# Nanobody mutations at a GFA family protein surface

This site on a GFA family protein from Ciceribacter mixes aromatic rings, aliphatic side chains and prolines with charged groups. A binder has to cover the nonpolar surface while compensating any polar groups it takes away from water.

Target sequence: MPSNDELPQERRLRGGCMCEAVTYEVADNFLYAINCHCSKCRRTTGSAFKPIAGVAVEDFEVTAGTDNLFRHGDPDGIHDMHCRTCGSLVYSWIAERGTVKVHVPMGTLMDAPSIRPAMHIFVGSKAPWFEITDDLPQYVSFPP

Starting nanobody (VHH): EVQLVESGGGLVQAGGSLRLSCVASGIRGGLYFAAWYRQPPGNERDWVATIFFDDTRYADSVKGRFTVSRDNAKNTLYLQMNSLEPEDTATYYCWDFLNQIWGQGTLVTVSS

Modelled complex:
């Protein structure tokens, strides 16, 4: 079996919406993290970009306020889950090719994750009032 | 340590088919953001195909002939190459966008 001594410990990170009516826990075992500058991500968050951390569904659990979630999008596919009370985007459900992943907007994490974003995507739609100052790869849409 | 190992290359006649594999080890969550590149003898590496989330994209020179796919359970990226032409002769490399690493390459030679 592969060793876990070079991986983050299996600590649980807390997160939730602004009003804390909806809370979750997630294992600090993310698959990827990216910054998305597409217009949908900017508009749904009200931000210059959406910092997305992807995680296996088995590693993510809503711990309170399940009945306070509002779904936007395809219930059988890709959809966003918002807090009905405060509006925060809490997580997105990504169903594809027979698998499910959860996208956590990294701003909803209350504990610091070990992963950091690896790239900027959809910078062709980047907010003109925001400047990227890191050295991460930037892609107009997806990498070629 | 993260490593990518390509295999499946070889000598094939024009019009033939090959399937390349890129097996990843030490990677969390499979090859969600990955690509195939190729380097013809004496030339630079050229982009061939990308898989990114559920989206696939192809260089014009291979559209309709090559198909990229992924098996997350096996941490493996595939390149199915059909209707091969002598111009497809190259060393084929797997690239992982997340970790920004290359595999060692597998040689494909297409004879006329």
């Amino acid at each position: 079996m592969p060793s876990n001594d070079e991986l983050p410990q299996e600590r649980r990170l807390r997160g939730g919406c602004m009003c804390e009516a909806v809370t979750y826990e997630v294992a600090d075992n993310f698959l990827y993290a990216i910054n998305c500058h597409c217009s949908k991500c900017r508009r749904t968050t009200g931000s210059a970009f959406k910092p997305i951390a992807g995680v296996a569904v088995e590693d993510f659990e809503v711990t309170a306020g399940t009945d306070n979630l509002f779904r936007h999008g395809d219930p059988d596919g890709i959809h966003d889950m918002h807090c009905r009370t405060c509006g925060s985007l809490v997580y997105s459900w990504i169903a594809e090719r027979g698998t499910v992943k959860v996208h956590v907007p990294m701003g909803t994490l209350m504990d610091a994750p070990s992963i950091r974003p690896a790239m900027h995507i959809f910078v062709g739609s980047k907010a003109p009032w925001f400047e990227i100052t890191d050295d991460l790869p930037q892609y107009v849409s997806f990498p070629p | 340590e993260v490593q990518l190992v390509e295999s499946g290359g070889g000598l094939v006649q024009a019009g033939g088919s090959l399937r390349l594999s890129c097996v990843a080890s030490g990677i969390r969550g499979g090859l969600y953001f990955a690509a195939w590149y190729r380097q013809p003898p004496g030339n630079e590496r050229d982009w061939v195909a990308t898989i990114f989330f559920d989206d696939t994209r192809y260089a014009d020179s291979v559209k309709g002939r090559f198909t990229v796919s992924r098996d997350n359970a096996k941490n493996t990226l595939y390149l199915q190459m059909n209707s091969l032409e002598p111009e497809d002769t190259a060393t084929y490399y797997c690239w992982d966008f997340l970790n920004q690493i290359w595999g060692q390459g597998t040689l494909v030679t297409v004879s006329s």

All structures and binding effects here are computational judgments of a modelled interface, not measurements. Numbering is sequential along each chain, with no antibody scheme. Every mutation is in the binder, and the starting design is the first lead.

## Mutant 1

The binder with p.Gly29Asn and p.Asp55Met is predicted to be a stronger hit than the starting design. In CDR1, Gly29 only grazes target Leu31, whereas Asn29 rests against it. In CDR2, Met55 packs on target Phe142, which Asp55 hardly reaches. A thioether plausibly suits that ring better than a carboxylate, though neither mutation is isolated. Both carry forward.

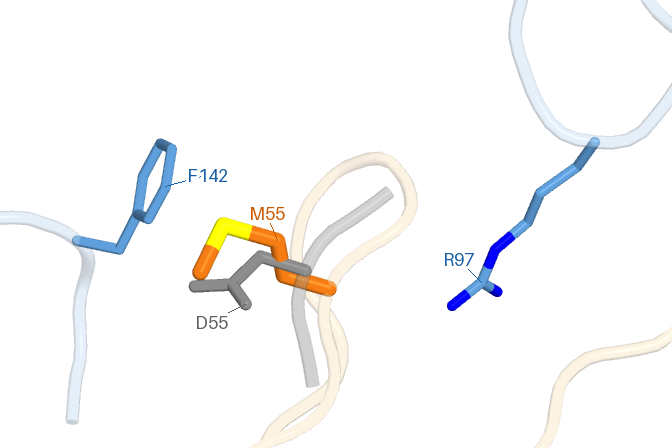
Binder p.Asp55Met, old side chain gray and new orange, with target Arg97 and Phe142 in blue. In every panel, a dashed line is a polar contact in that particular model; the text goes by what most predictions agree on, which may be fewer bonds.

## Mutant 2

If p.Asn29Ser and p.Arg57Gln were made, predicted binding would probably be compromised. Binder Ser29 still meets target Leu31. In CDR2, Arg57 hydrogen-bonds to target Ser141 and the Pro143 backbone and touches Pro144, while Gln57 merely leans on Phe142. The lost bonds may explain the decline. The current lead stays.

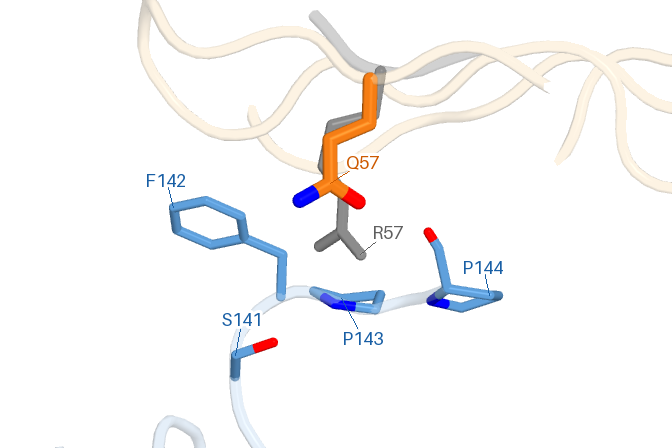
Binder p.Arg57Gln beside target Ser141, Phe142, Pro143 and Pro144.

## Mutant 3

In silico, affinity with p.Phe53Leu and p.Arg57Gln is on par with the current lead. CDR2's Leu53 keeps target Tyr32 but gives up Ile34, His103 and Phe142, and Gln57 again forfeits arginine's hydrogen bonds. Leucine may offset a cost of glutamine, but the contacts do not show how. The pair is not adopted.

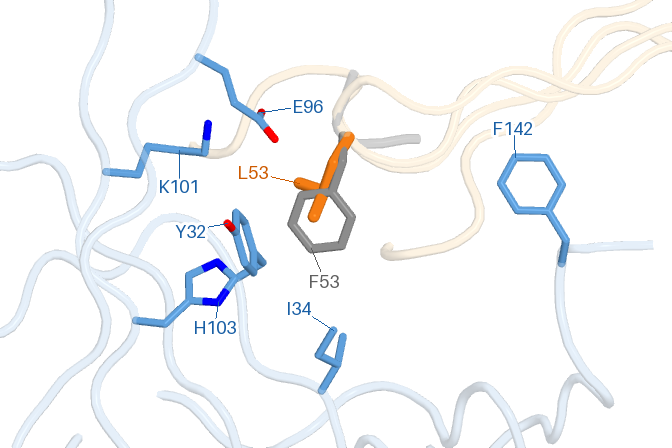
Binder p.Phe53Leu among target Tyr32, Ile34, His103 and Phe142.

## Mutant 4

Predicted binding after p.Asp54Gly and p.Arg57Gln is tentatively reduced. Gly54 in CDR2 removes a negative charge near target Glu96 and keeps the backbone hydrogen bond to Arg97, but loses packing against both. Binder Gln57 sheds the same bonds as before. Any electrostatic relief appears insufficient, and the current lead stands.

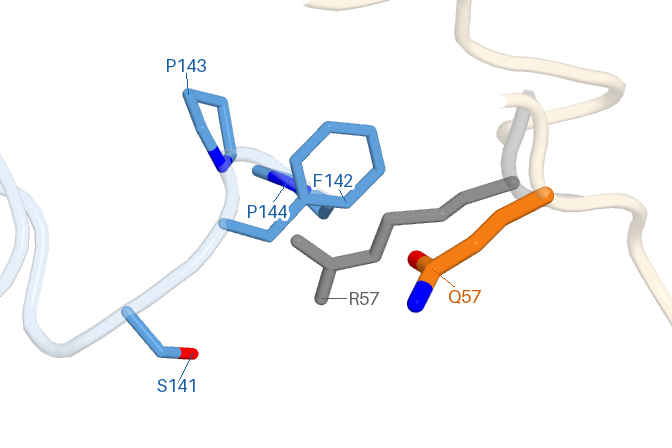
Binder p.Arg57Gln along target Ser141 through Pro144.

## Mutant 5

With p.Ala34Met and p.Phe52Leu, the binder is expected to rank below the current lead. Neither residue at CDR1 position 34 steadily engages the target. In CDR2, Leu52 retains target Phe142 and Pro143 but loses Met119 and Ile121, suggesting that it underfills this hydrophobic patch. Despite new hydrogen bonds elsewhere, both mutations are dropped.

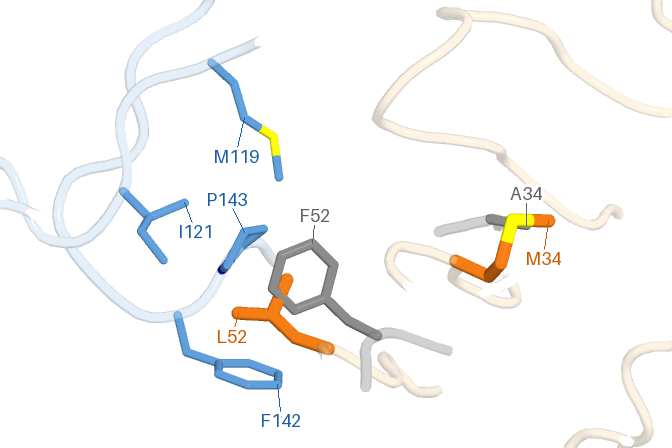
Binder p.Phe52Leu and p.Ala34Met with target Met119, Ile121, Phe142 and Pro143.

## Mutant 6

The binder with p.Phe53Leu and p.Arg57Lys is a stronger predicted hit than the current lead. Binder Leu53 again touches only target Tyr32. Lys57 preserves the hydrogen bond to target Ser141 and moves its backbone bond and packing to Phe142. Binder Thr50 shifts from target Pro144 toward Phe142 and Pro143.

Mutant 3 differs only at position 57, so lysine is favored over glutamine here, perhaps for its longer reach and charged donor group. Both mutations carry forward.

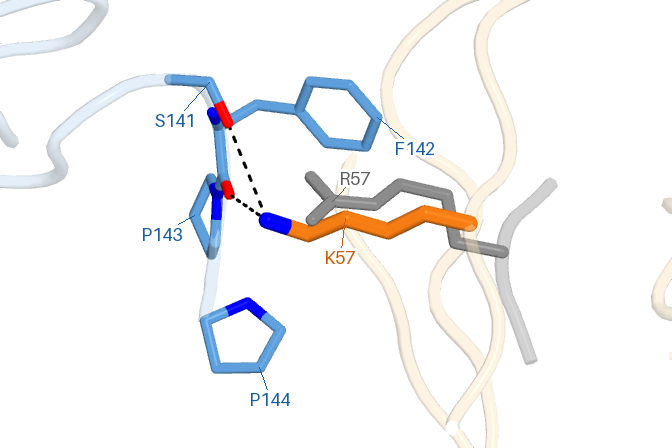
Binder p.Arg57Lys beside target Ser141 through Pro144.

## Mutant 7

Making p.Asn29Ser and p.Lys57Gln would probably compromise modelled binding. Binder Ser29 still touches target Leu31 but lacks asparagine's hydrogen bond to its backbone. Gln57 stays against target Phe142 without lysine's bonds. Packing alone seems a poor substitute, and the current lead stays.

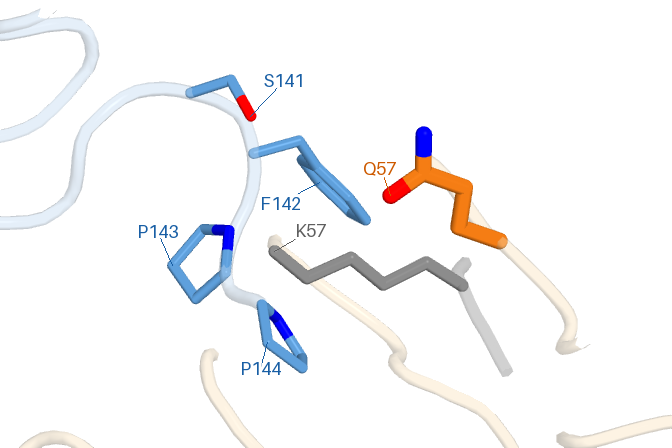
Binder p.Lys57Gln beside target Ser141 through Pro144.

## Mutant 8

Computed affinity with p.Phe52Leu and p.Asp54Gly declines relative to the current lead. Binder Leu52 loses target Ile34 and Met119, while Gly54 scarcely reaches Glu96, where aspartate packs. Both side chains shrink, so reduced surface coverage is a plausible cause. Neither is kept.

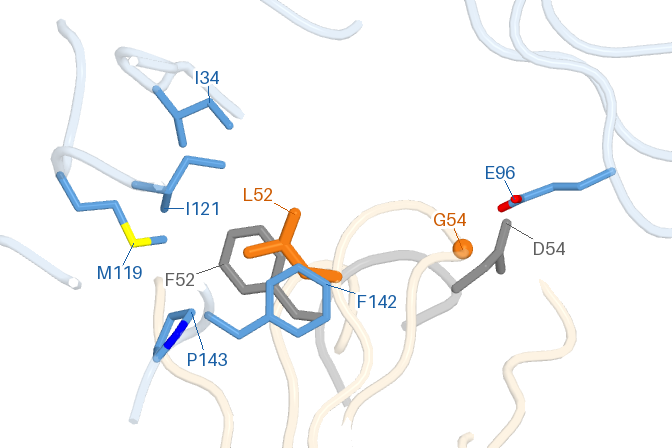
Binder p.Phe52Leu and p.Asp54Gly with target Ile34, Glu96, Met119 and Ile121.

## Mutant 9

Predicted binding after p.Tyr32Phe and p.Phe52Tyr is, tentatively, much reduced. In CDR1, Phe32 keeps target Lys101 and adds target Leu31 and Tyr32. Binder Tyr52, however, holds only target Phe142, losing Ile34, Met119, Ile121 and Pro143. Its hydroxyl may fit poorly among these nonpolar groups. The current lead stands.

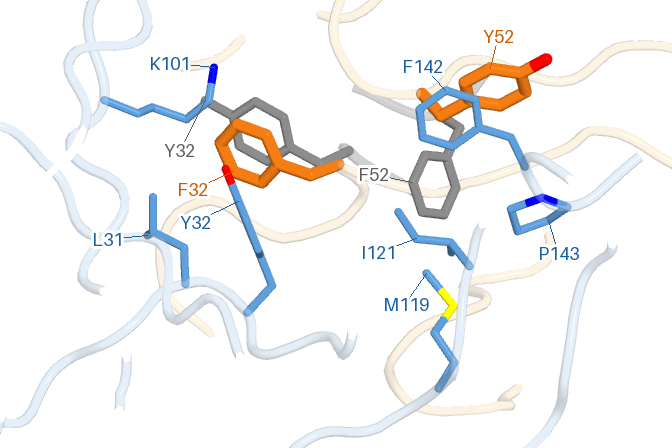
Binder p.Phe52Tyr and p.Tyr32Phe with target Tyr32, Lys101, Ile121 and Phe142.

## Mutant 10

With p.Arg28Thr and p.Met55Lys, the modelled binder likely ranks below the current lead. CDR1's Arg28 forms a salt bridge with target Asp59 and touches target Asn29, while the shorter, neutral threonine does neither. Binder Lys55 still meets target Phe142 but brings charge to a nonpolar contact. Either change could be costly, and both are dropped.

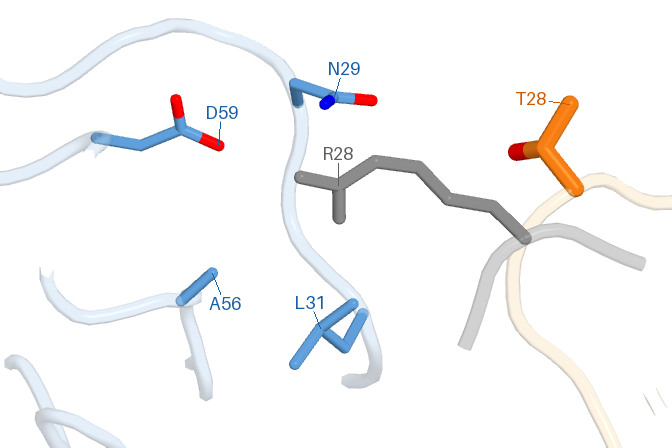
Binder p.Arg28Thr near target Asn29, Leu31, Ala56 and Asp59.

## Mutant 11

The binder with p.Tyr32Asp and p.Phe52Tyr is a far weaker predicted hit than the current lead. Binder Asp32 gains a salt bridge to target Lys101 and contact with target Tyr32. Tyr52 loses target Ile34, Met119 and Pro143. Its presence in another large decline casts suspicion on this tyrosine, without isolating it. Neither mutation is kept.

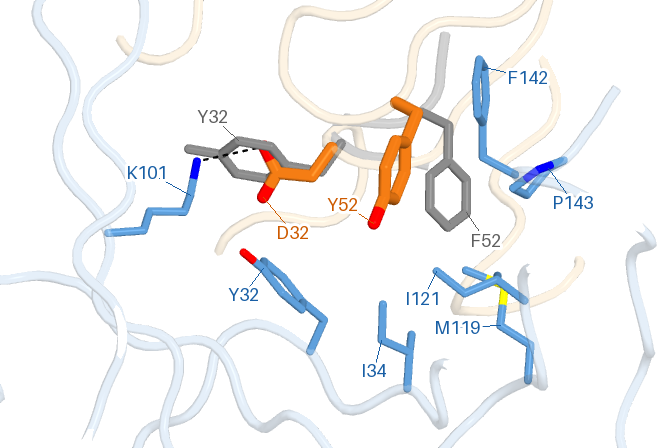
Binder p.Phe52Tyr and p.Tyr32Asp with target Tyr32, Lys101, Ile121 and Phe142.

## Mutant 12

If p.Tyr32Glu and p.Phe52Trp were made, predicted binding would probably improve. Binder Glu32 keeps tyrosine's packing against target Lys101, adds a salt bridge to it and reaches target Tyr32. Trp52 retains target Ile121 and Phe142, exchanging Ile34, Met119 and Pro143 for Tyr139 and Pro144.

Charge pairing and the broad indole may both help, although mutant 11 suggests that a salt bridge is no guarantee. Both mutations carry forward.

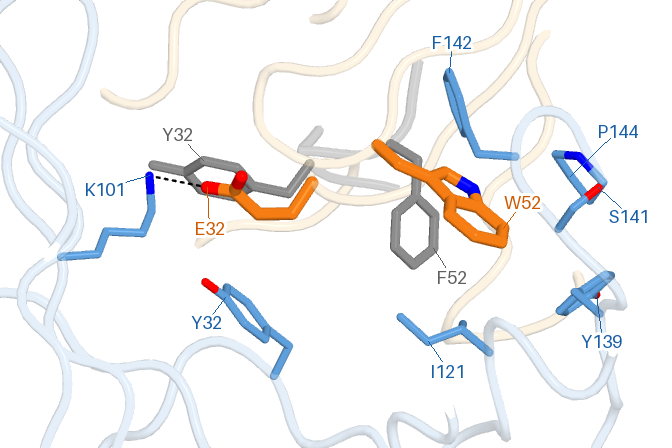
Binder p.Phe52Trp and p.Tyr32Glu with target Lys101, Ile121, Tyr139, Phe142 and Pro144.

## Mutant 13

In silico, affinity with p.Thr50Trp and p.Leu53Phe falls far below the current lead. In CDR2, Trp50 keeps threonine's partners and adds packing and a backbone hydrogen bond at target Pro143, while Phe53 regains His103. Binder Phe33 and Trp52 lose target Met119 and Tyr139, respectively. Crowding is possible, but the contacts do not explain so large a fall. Both mutations are dropped.

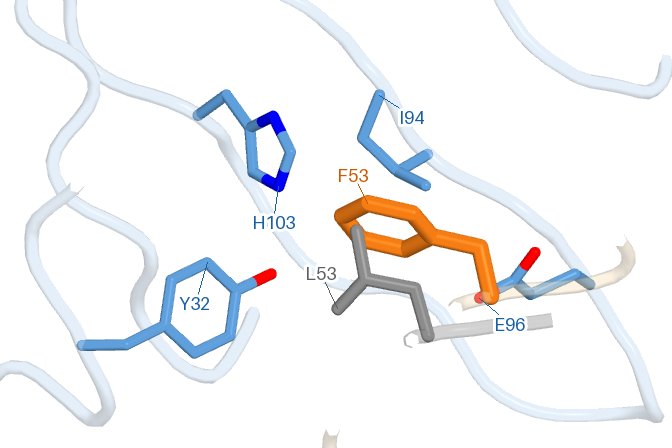
Binder p.Leu53Phe near target Tyr32, Ile94, Glu96 and His103.

## Mutant 14

Modelled binding after p.Arg28Asn and p.Asp54Glu is tentatively reduced. Binder Asn28 loses target Asn29 and the Asp59 salt bridge, and only brushes Leu31. Glu54 remains beside the like-charged target Glu96 and loses the backbone bond to Arg97. Either polar loss could matter. The current lead stays.

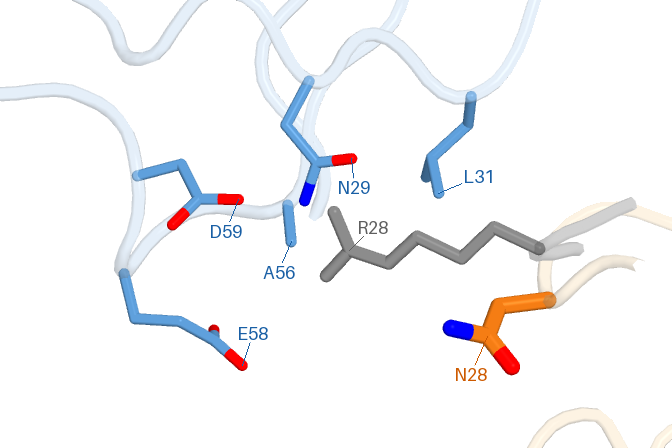
Binder p.Arg28Asn near target Asn29, Leu31, Glu58 and Asp59.

## Mutant 15

With p.Met55Asn and p.Phe97Leu, the binder is expected to rank far below the current lead. Binder Met55 lies against target Phe122 and Phe142, whereas Asn55 just skims Arg97. In CDR3, Leu97 keeps target Met119 and Tyr139 but trades Pro144 for Phe142. Thinner hydrophobic packing probably contributes. Neither mutation is kept.

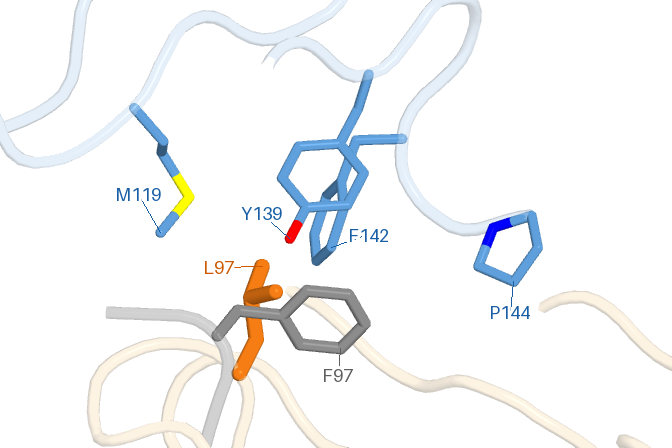
Binder p.Phe97Leu among target Met119, Tyr139, Phe142 and Pro144.

## Mutant 16

The binder with p.Glu32Ser and p.Lys57Asn is predicted to be a much weaker hit than the current lead. Binder Ser32 keeps target Tyr32 but loses Lys101, salt bridge included. Asn57 keeps target Phe142 but loses Pro143. Short, neutral side chains seem to lack the necessary reach or charge. The current lead stands.

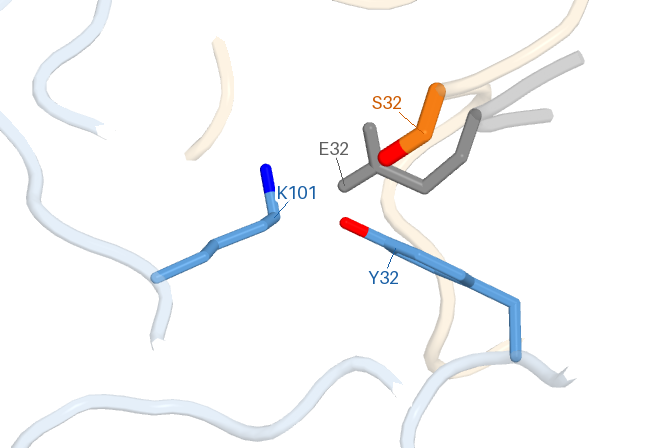
Binder p.Glu32Ser beside target Tyr32 and Lys101.

## Mutant 17

Making p.Asn29Gly and p.Leu53Asn would probably compromise predicted binding severely. In the current lead, binder Asn29 meets target Leu31, and Leu53 meets target Tyr32. The mutant cannot be placed reliably, so its contacts are unknown and loss of that packing is only a hypothesis. Both mutations are dropped.

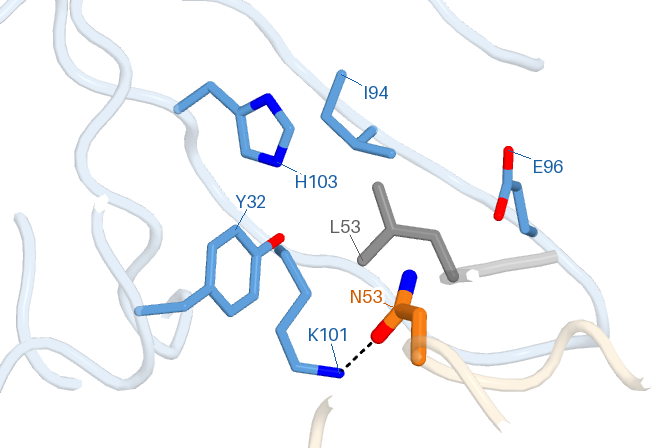
Binder p.Leu53Asn with target Tyr32, Glu96, Lys101 and His103.

## Mutant 18

Computed affinity with p.Asp54Gly and p.Gln100Asp declines steeply relative to the current lead. Binder Gly54 loses the backbone bond to target Arg97 and most contact with Glu96. CDR3's Gln100 rests on target Pro137 and hydrogen-bonds to Tyr139, while the shorter, charged Asp100 finds no steady partner. These losses may compound each other. Neither mutation is kept.

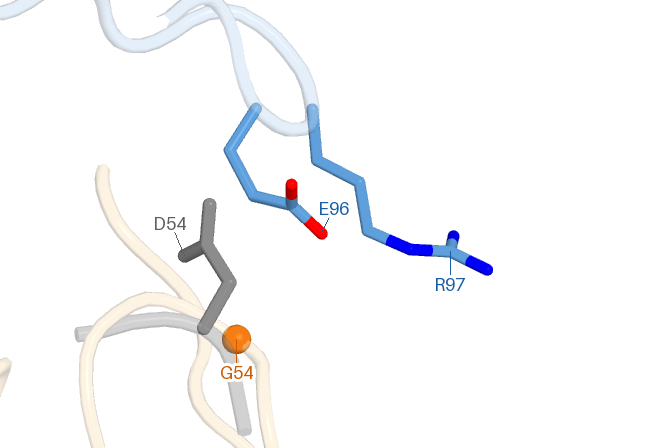
Binder p.Asp54Gly beside target Glu96 and Arg97.

## The resulting design

The best design is mutant 12, carrying p.Gly29Asn, p.Tyr32Glu, p.Phe52Trp, p.Phe53Leu, p.Asp55Met and p.Arg57Lys. It is predicted to bind far better than the start, with a confidently modelled interface.

Final sequence: EVQLVESGGGLVQAGGSLRLSCVASGIRNGLEFAAWYRQPPGNERDWVATIWLDMTKYADSVKGRFTVSRDNAKNTLYLQMNSLEPEDTATYYCWDFLNQIWGQGTLVTVSS

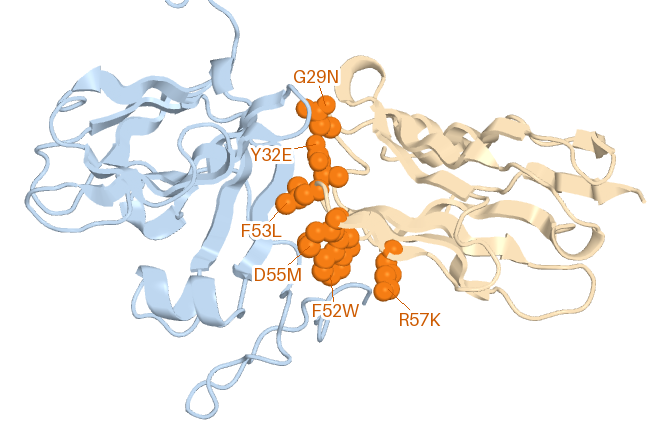
The whole complex, target pale blue and binder pale orange, with side chains that differ from the start as orange spheres.

## What this target wants

The predictions favor substantial hydrophobic side chains at binder Trp52, Met55 and Phe97, which together cover target Met119, Ile121, Phe122, Tyr139, Phe142 and Pro144. Binder Trp47, Thr50 and Lys57 line the target's C-terminal stretch, while Phe33, Leu53 and Leu98 meet target Tyr32.

They also favor complementary charges: binder Arg28 against target Asp59, and binder Glu32 against target Lys101. Binder Asn29 adds packing, and Asp54 and Gln100 add packing and hydrogen bonds. Asp54 is worth keeping despite its acidic neighbor, target Glu96.

Predictions worsen for designs with tyrosine or leucine at binder position 52, polar residues at 55, shorter neutral residues at 28, or added bulk at 50 and 53 together. Lysine is preferred to glutamine at 57. Because the mutations come in pairs, most other single-position preferences remain inferences.